# Side-chain mutations in a minibinder designed against a Sphingobium VOC domain protein

The target was a VOC domain-containing protein from an unclassified Sphingobium.

Target sequence: MVQAKFAFIKLIVGDLAGEQRFYEQAFGFTERGRFETAAFDEVILGQDGVDVTLMLLCYTDGRPLPDARVHGPTGFATDDIEIAHAVCVAAGASAKGPVLVVEGGIKVALLDDPEGHEIELCQFG

Starting binder sequence: GDLLEEYLELLEEVKKYGLKDEVEAMETFIALYEKKQKKGMSKKIREIFIDAMKMQIKRYREALEEKKQ

Modelled complex:
């Protein structure tokens, strides 16, 4: 029996360097690996102490950039959503409304990254 | 510090050239900074605000230069 773990998601991006810089600045990602092929360039981003990675993939073979909103937002947990939100905006995100308090006292906020990939910030405490 | 003065000077210039989204972001950031400073900021939190000011200064100066051209 094979056990599999959640390992990564990929975002398809148009400006690989710009999107990488955004995630490094907004969330403290660091580059863990890179592949350059005839079909695409890909960067693997990780956070210290987190096994799951975020991958950014840019087509280099002329394929069109897909709709950034095909899937739901990428979620990030934070101990201080006001600061996390401010850092995202400082790094280039667009706010999509205010911080909301939802059931259970959980705080959430939605943003778009610079290319329109949706981000959801969550503060559980 | 000199960084906060630079940031506030940039805000005035951003207002002058009508970059409304940037003005809103900068004024919201200042309000948060003042709120956290009133409650007392750790060194770690203060450095986060310093880094965020530097990111905005770089980005908004670039936006301002594009507007002027």
């Amino acid at each position: 029996m094979v056990q599999a773990k959640f390992a990564f998601i990929k975002l398809i991006v148009g400006d690989l360097a710009g999107e990488q810089r955004f995630y490094e600045q907004a969330f403290g990602f660091t580059e863990r690996g890179r592949f350059e092929t005839a079909a695409f360039d890909e960067v693997i981003l990780g956070q210290d102490g987190v096994d799951v990675t975020l991958m950014l993939l840019c087509y280099t073979d002329g394929r069109p950039l897909p709709d950034a909103r095909v899937h739901g937002p990428t979620g990030f947990a934070t101990d201080d959503i006001e600061i996390a939100h401010a850092v995202c905006v400082a790094a280039g995100a667009s706010a999509k409304g205010p911080v909301l308090v939802v059931e259970g006292g959980i705080k959430v906020a939605l943003l778009d990254d610079p290319e329109g990939h949706e981000i959801e910030l969550c503060q559980f405490g | 510090g000199d960084l906060l003065e630079e940031y506030l000077e940039l805000l005035e210039e951003v207002k002058k050239y009508g970059l409304k989204d940037e003005v809103e972001a900068m004024e919201t950031f200042i309000a948060l900074y003042e709120k956290k400073q009133k409650k007392g900021m750790s060194k770690k939190i203060r450095e986060i605000f310093i880094d965020a000011m530097k990111m905005q200064i770089k980005r908004y100066r670039e936006a301002l230069e594009e507007k002027k051209q």

All structures and outcomes described here were predicted by computation, and none was measured.

## 1. K35→R, F49→A and M55→L

The variant combining K35→R, F49→A and M55→L ranked worse than the starting design, which was retained. Binder R35 preserved the lysine's salt bridge to target E82. On the binder's third helix, however, A49 only grazed target I83, against which phenylalanine had rested, and L55 reached target Q25 but lost A90 and A91. New contacts of binder L32 with target I83 and binder I45 with target D80 evidently did not compensate. Reduced nonpolar coverage was a plausible cause, although no mutation could be blamed individually.

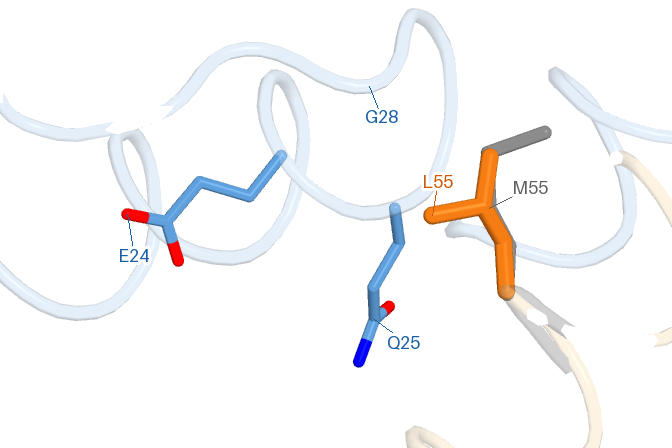
M55→L near target E24, Q25 and G28, with the old binder laid onto the new pose, the old side chain gray, the new one orange and target residues blue. Dashes in these pictures mark polar contacts in a single prediction; only those that persist from model to model count as bonds in the text.

## 2. Q56→M

Q56→M ranked better than the starting design and became the best design so far. Both side chains, projecting from the binder's third helix, lay against target A90. As the partner was unchanged, the gain probably came from chemistry: an alanine methyl group offers no hydrogen bond to a glutamine amide, but suits the flexible, nonpolar methionine.

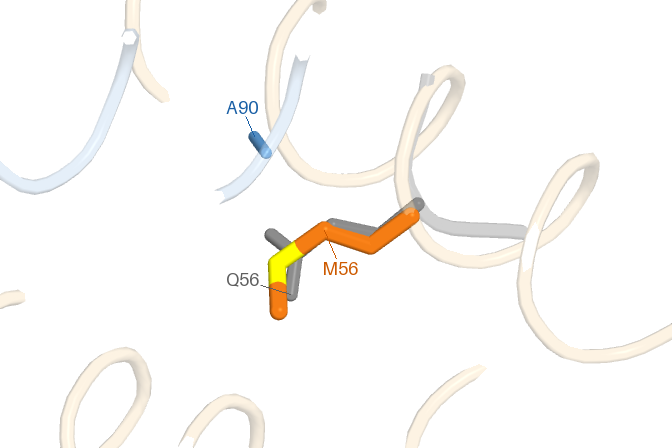
Q56→M beside target A90.

## 3. Q37→A

With Q37→A, the ranking was essentially unchanged, and the mutation was not kept. Neither residue at this position on the binder's second helix made a persistent contact with the target, so shortening the side chain presumably cost the interface nothing.

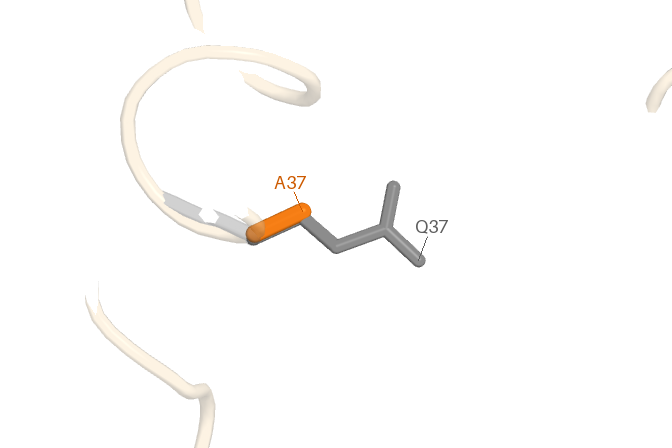
Q37→A, with no target residue close enough to be drawn.

## 4. A52→K

A52→K ranked far worse than the best design so far and was discarded. The alanine, on the binder's third helix, had lightly touched target A90, whereas the lysine variant could not be placed reliably on the target. A long, charged side chain probably could not be accommodated where the two helices approached closely.

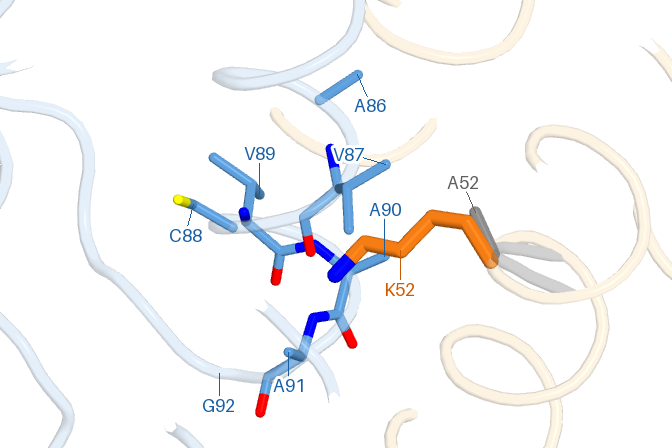
A52→K near target A86, V87, V89, A90 and A91, with the variant laid onto the earlier design's pose.

## 5. A25→N, K36→R and M55→I

Together, A25→N, K36→R and M55→I ranked better, and all three were carried forward in the new best design so far. On the binder's second helix, N25 settled against target V89, which alanine had only brushed. Binder R36 retained the lysine's salt bridges to target D80 and E82 and its contact with I83; its broad guanidinium group may have suited the neighboring carboxylates. Binder I55 kept target Q25 but gave up A90 and A91, while binder F29 came to rest on target A86.

Leucine at position 55 had lost the same alanine contacts in variant 1, so that loss did not by itself decide the ranking. The individual contributions to the gain remained unresolved.

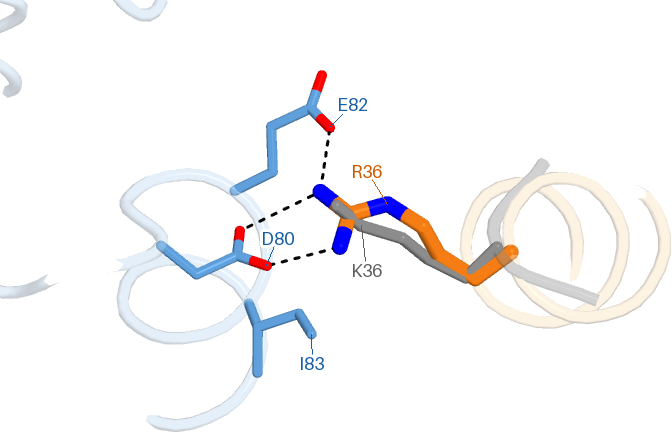
K36→R beside target D80, E82 and I83.

## 6. F29→Y, I55→E and R59→P

The combination of F29→Y, I55→E and R59→P ranked far worse than the best design so far and was dropped. No dependable binding arrangement was predicted. Previously, binder F29 had contacted target A86, I55 had met target Q25, and R59 had hydrogen-bonded to the backbone of target A90 while lying against A91. Each mutation carried a possible cost: tyrosine added a hydroxyl near a nonpolar contact, glutamate replaced a hydrophobic side chain with a charge, and proline removed the hydrogen-bond donor and could distort the third helix.

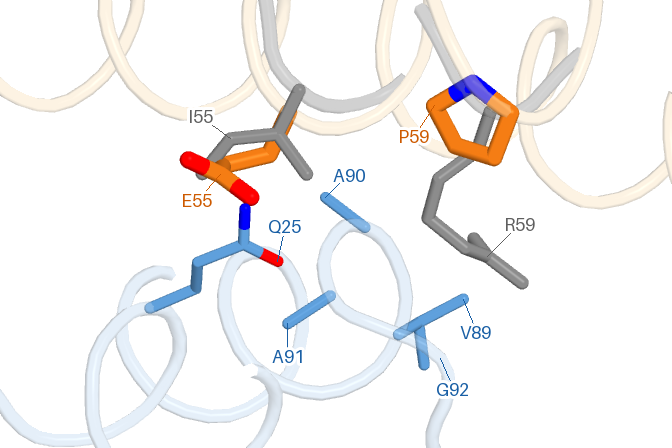
I55→E and R59→P near target Q25 and V89 to G92, with the variant laid onto the earlier design's pose.

## 7. K15→R

K15→R ranked far worse than the best design so far and was not adopted. The lysine, on the binder's first helix, had no lasting contact with the target, yet the position of the arginine variant on the target was uncertain. The contacts did not explain so large an effect from a charge-preserving mutation.

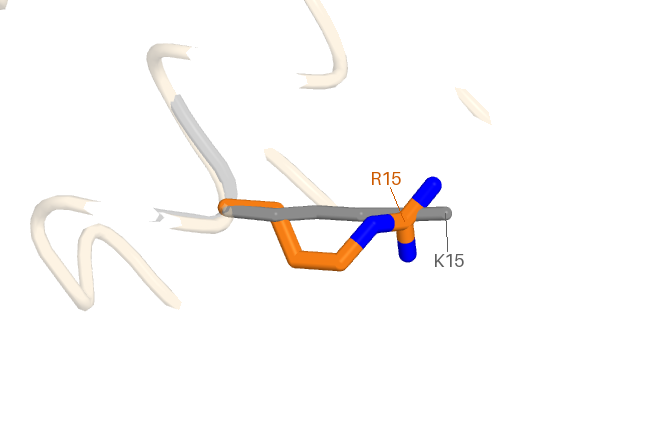
K15→R in the variant laid onto the earlier design's pose, with no target residue close enough to be drawn.

## 8. L32→S, K35→E and R59→L

A variant carrying L32→S, K35→E and R59→L ranked far worse, leaving the best design so far in place. It yielded no trustworthy model of the complex. Binder L32 had leaned on target E82 and K35 had formed a salt bridge with it; serine offered much less surface, and glutamate would be expected to repel that carboxylate. Leucine at 59 could not reproduce the arginine's hydrogen bond to the backbone of target A90. Any of these changes could have contributed.

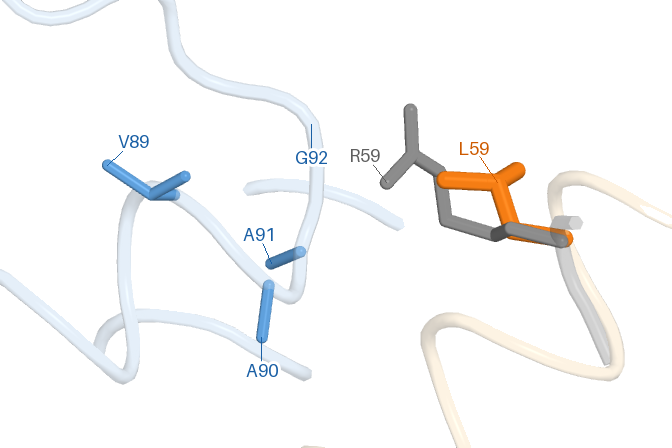
R59→L near target V89, A90, A91 and G92.

## 9. F29→Y

Introduced alone, F29→Y ranked far worse than the best design so far and was rejected. Binder F29 had rested on target A86, but with tyrosine the binder's placement became unreliable. The added hydroxyl may have been too bulky or too polar for this spot. This mutation could therefore have been enough to account for variant 6, leaving the effects of I55→E and R59→P unknown.

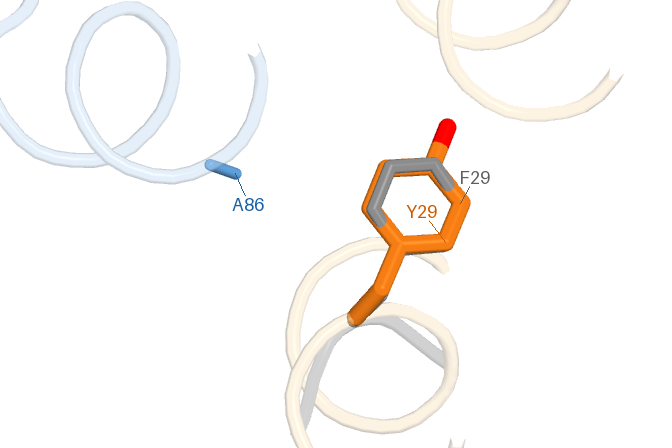
F29→Y near target A86, with the variant laid onto the earlier design's pose.

## 10. D21→E, F29→L and F49→L

D21→E, F29→L and F49→L jointly ranked better, and this variant took over as the best design so far. Binder E21 just reached target S94, in a loop, whereas aspartate had made no consistent contact. Binder L29 touched target A86 more lightly than phenylalanine had, and L49 maintained the contact with target I83. Elsewhere, binder M56 gained target V89, and R59 recovered a hydrogen bond to the V89 backbone that had been present in the starting design. The smaller leucines may have let the helices seat more favorably, though none of the mutations was tested separately.

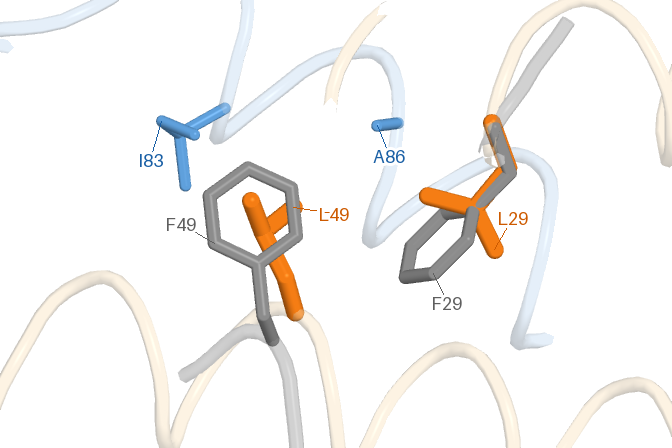
F49→L and F29→L beside target I83 and A86.

## 11. N25→M

Relative to the best design so far, N25→M ranked far worse and was set aside. Asparagine and methionine at this binder position both lay against target V89, so the contacts did not account for the decline. Since alanine had also been accommodated here, the longer side chain may have fitted poorly, despite its nonpolar match to valine.

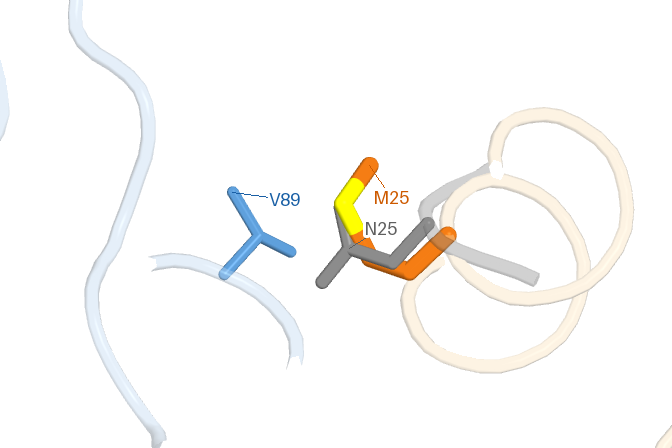
N25→M beside target V89.

## 12. L29→F, R36→K and R59→K

The variant with L29→F, R36→K and R59→K ranked worse and did not displace the best design so far. Binder F29 restored a fuller contact with target A86, and K36 kept the arginine's interactions with target D80, E82 and I83. Binder K59, however, lost the hydrogen bonds to the backbone of target V89 and A90 and merely skimmed A90, A91 and G92. Binder M56 also lost target V89. Arginine can donate hydrogen bonds across a wider span than lysine, making position 59 a likely contributor, although the two reversions could also have mattered.

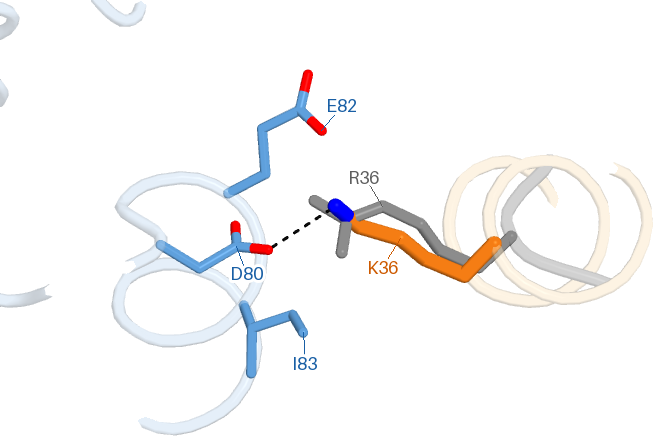
R36→K beside target D80, E82 and I83.

## 13. R36→T

On its own, R36→T ranked worse than the best design so far, so arginine was retained. Threonine made no sustained contact with the target, forfeiting the salt bridges to D80 and E82 and the contact with I83, and binder M56 again lost target V89. The site appeared to need both reach and positive charge, which lysine and arginine supplied and threonine did not.

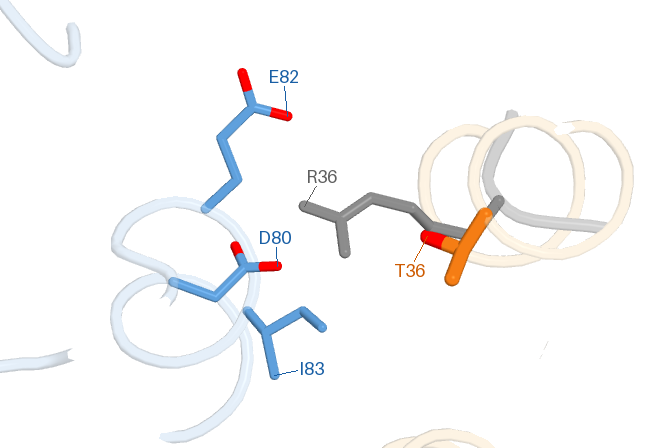
R36→T near target D80, E82 and I83.

## 14. A52→S

A52→S ranked about level with the best design so far, which kept its alanine. The binder's serine preserved the light contact with target A90 and added an equally faint one with V87. In contrast to lysine, a small, uncharged side chain apparently fitted here, although its hydroxyl brought no evident benefit.

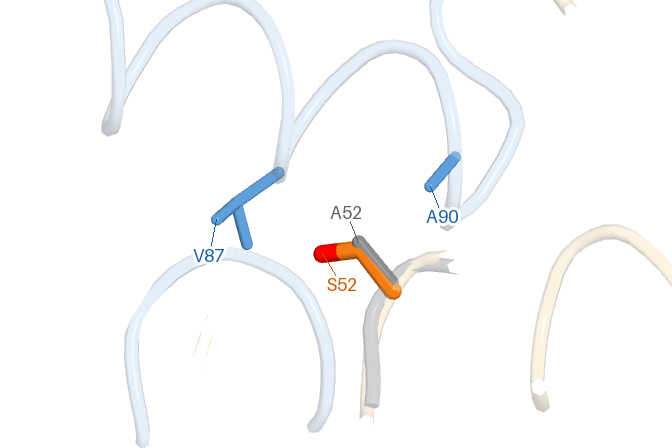
A52→S beside target V87 and A90.

## 15. E21→D, L32→F and K35→R

When E21→D, L32→F and K35→R were combined, the variant ranked far worse than the best design so far and was abandoned. Binder D21 lost the faint contact with target S94, while R35 maintained the salt bridge to target E82. Binder F32 still met target E82 but exchanged I83 for H85 and V99.

The interface also changed elsewhere. Binder E24 contacted target A95 and hydrogen-bonded to the G97 backbone, and binder N25 bonded to the backbone of target A95. Meanwhile, binder I55, M56 and R59 lost their contacts with target Q25, A90 and A91, respectively. This pattern suggested that the binder had shifted at the expense of its third helix, perhaps to accommodate the larger ring at position 32.

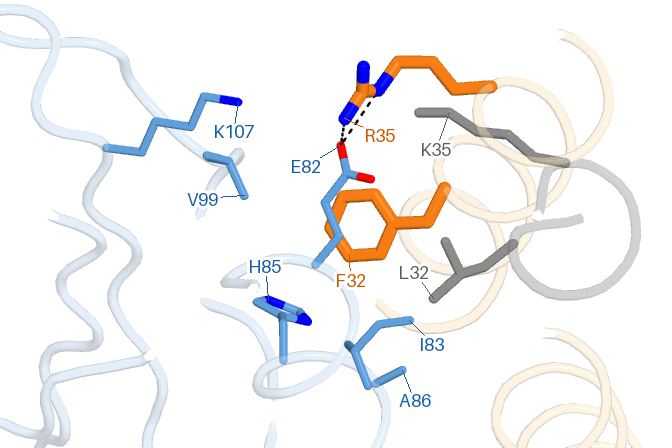
L32→F and K35→R near target E82, I83, H85, A86, V99 and K107.

## 16. A52→D

A52→D ranked far worse than the best design so far and was not kept. Binder A52 had sat just within reach of target A90, but aspartate left the complex without a credible predicted arrangement. With both lysine and aspartate disfavored and serine tolerated, this close, nonpolar approach appeared to exclude larger, charged side chains of either sign.

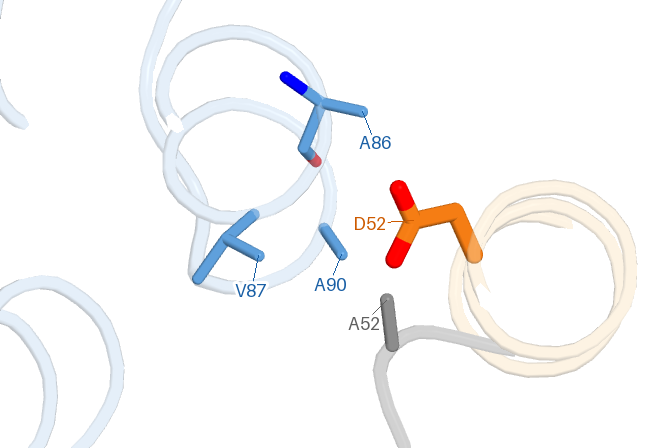
A52→D near target A86, V87 and A90.

## 17. R36→N, A52→S and R59→K

Combining R36→N, A52→S and R59→K produced a variant that ranked far worse, and the best design so far stood. Binder N36 lost the salt bridges to target D80 and E82 and only grazed I83, while S52 again brushed target V87 and A90. Binder K59 kept the hydrogen bond to the backbone of target A90 but lost V89 and A91. Binder L49 and M56 also lost target I83 and V89, respectively. Because A52→S alone had been neutral, the decline probably arose from weakening both arginine sites together.

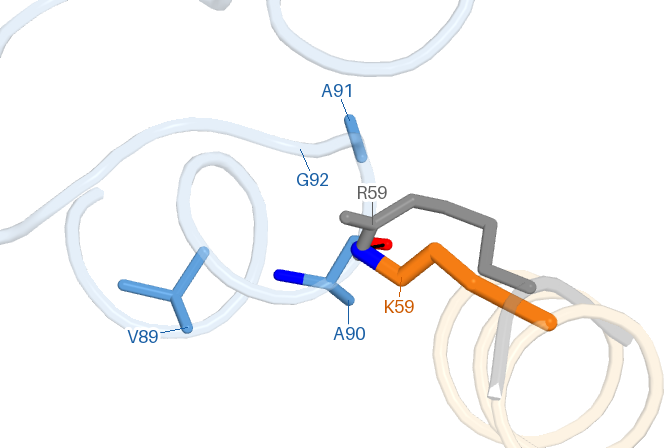
R59→K near target V89, A90, A91 and G92.

## The resulting design and what the predictions favored

Variant 10 was the best design overall, ranking far better than the starting design, with a confidently predicted interface. It carried D21→E, A25→N, F29→L, K36→R, F49→L, M55→I and Q56→M.

Final binder sequence: GDLLEEYLELLEEVKKYGLKEEVENMETLIALYEKRQKKGMSKKIREILIDAMKIMIKRYREALEEKKQ

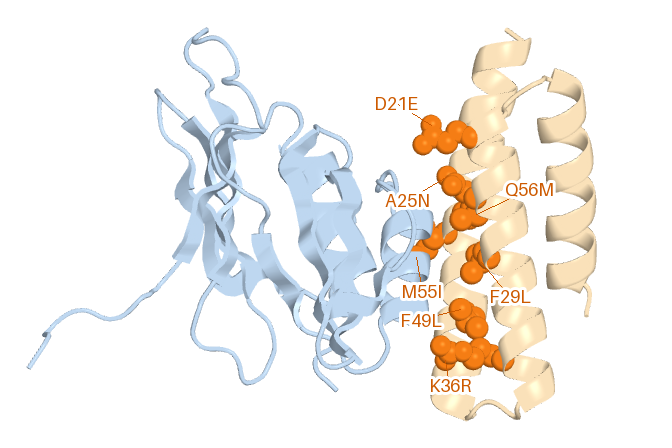
The whole final complex, with the target pale blue, the binder pale orange and side chains that differ from the start shown as orange spheres.

The predictions favored a binder whose second and third helices covered the target helix running from E82 to A91, with an arginine toward each end. Target D80 and E82 called for long, positive side chains, supplied by binder R36 and, for E82, K35. At the other end, binder R59 hydrogen-bonded to the backbone of target V89 and A90 and lay against A91. Every variant replacing it ranked worse, though each carried other mutations.

Between these sites, the favored side chains were mostly nonpolar and of moderate size. Binder L32, I45 and L49 covered target I83, M56 met target V89 and A90, and I55 reached target Q25. Position 25 accommodated the compact asparagine against target V89, position 29 accepted leucine or phenylalanine near target A86, and position 52 needed to stay small and uncharged.

Single mutations argued against charge at binder position 52, tyrosine at 29, methionine at 25, a short neutral residue at 36 and, for unexplained reasons, arginine at 15. Evidence against alanine at 49, serine or phenylalanine at 32 and glutamate at 35 was weaker, because those mutations appeared only in combinations.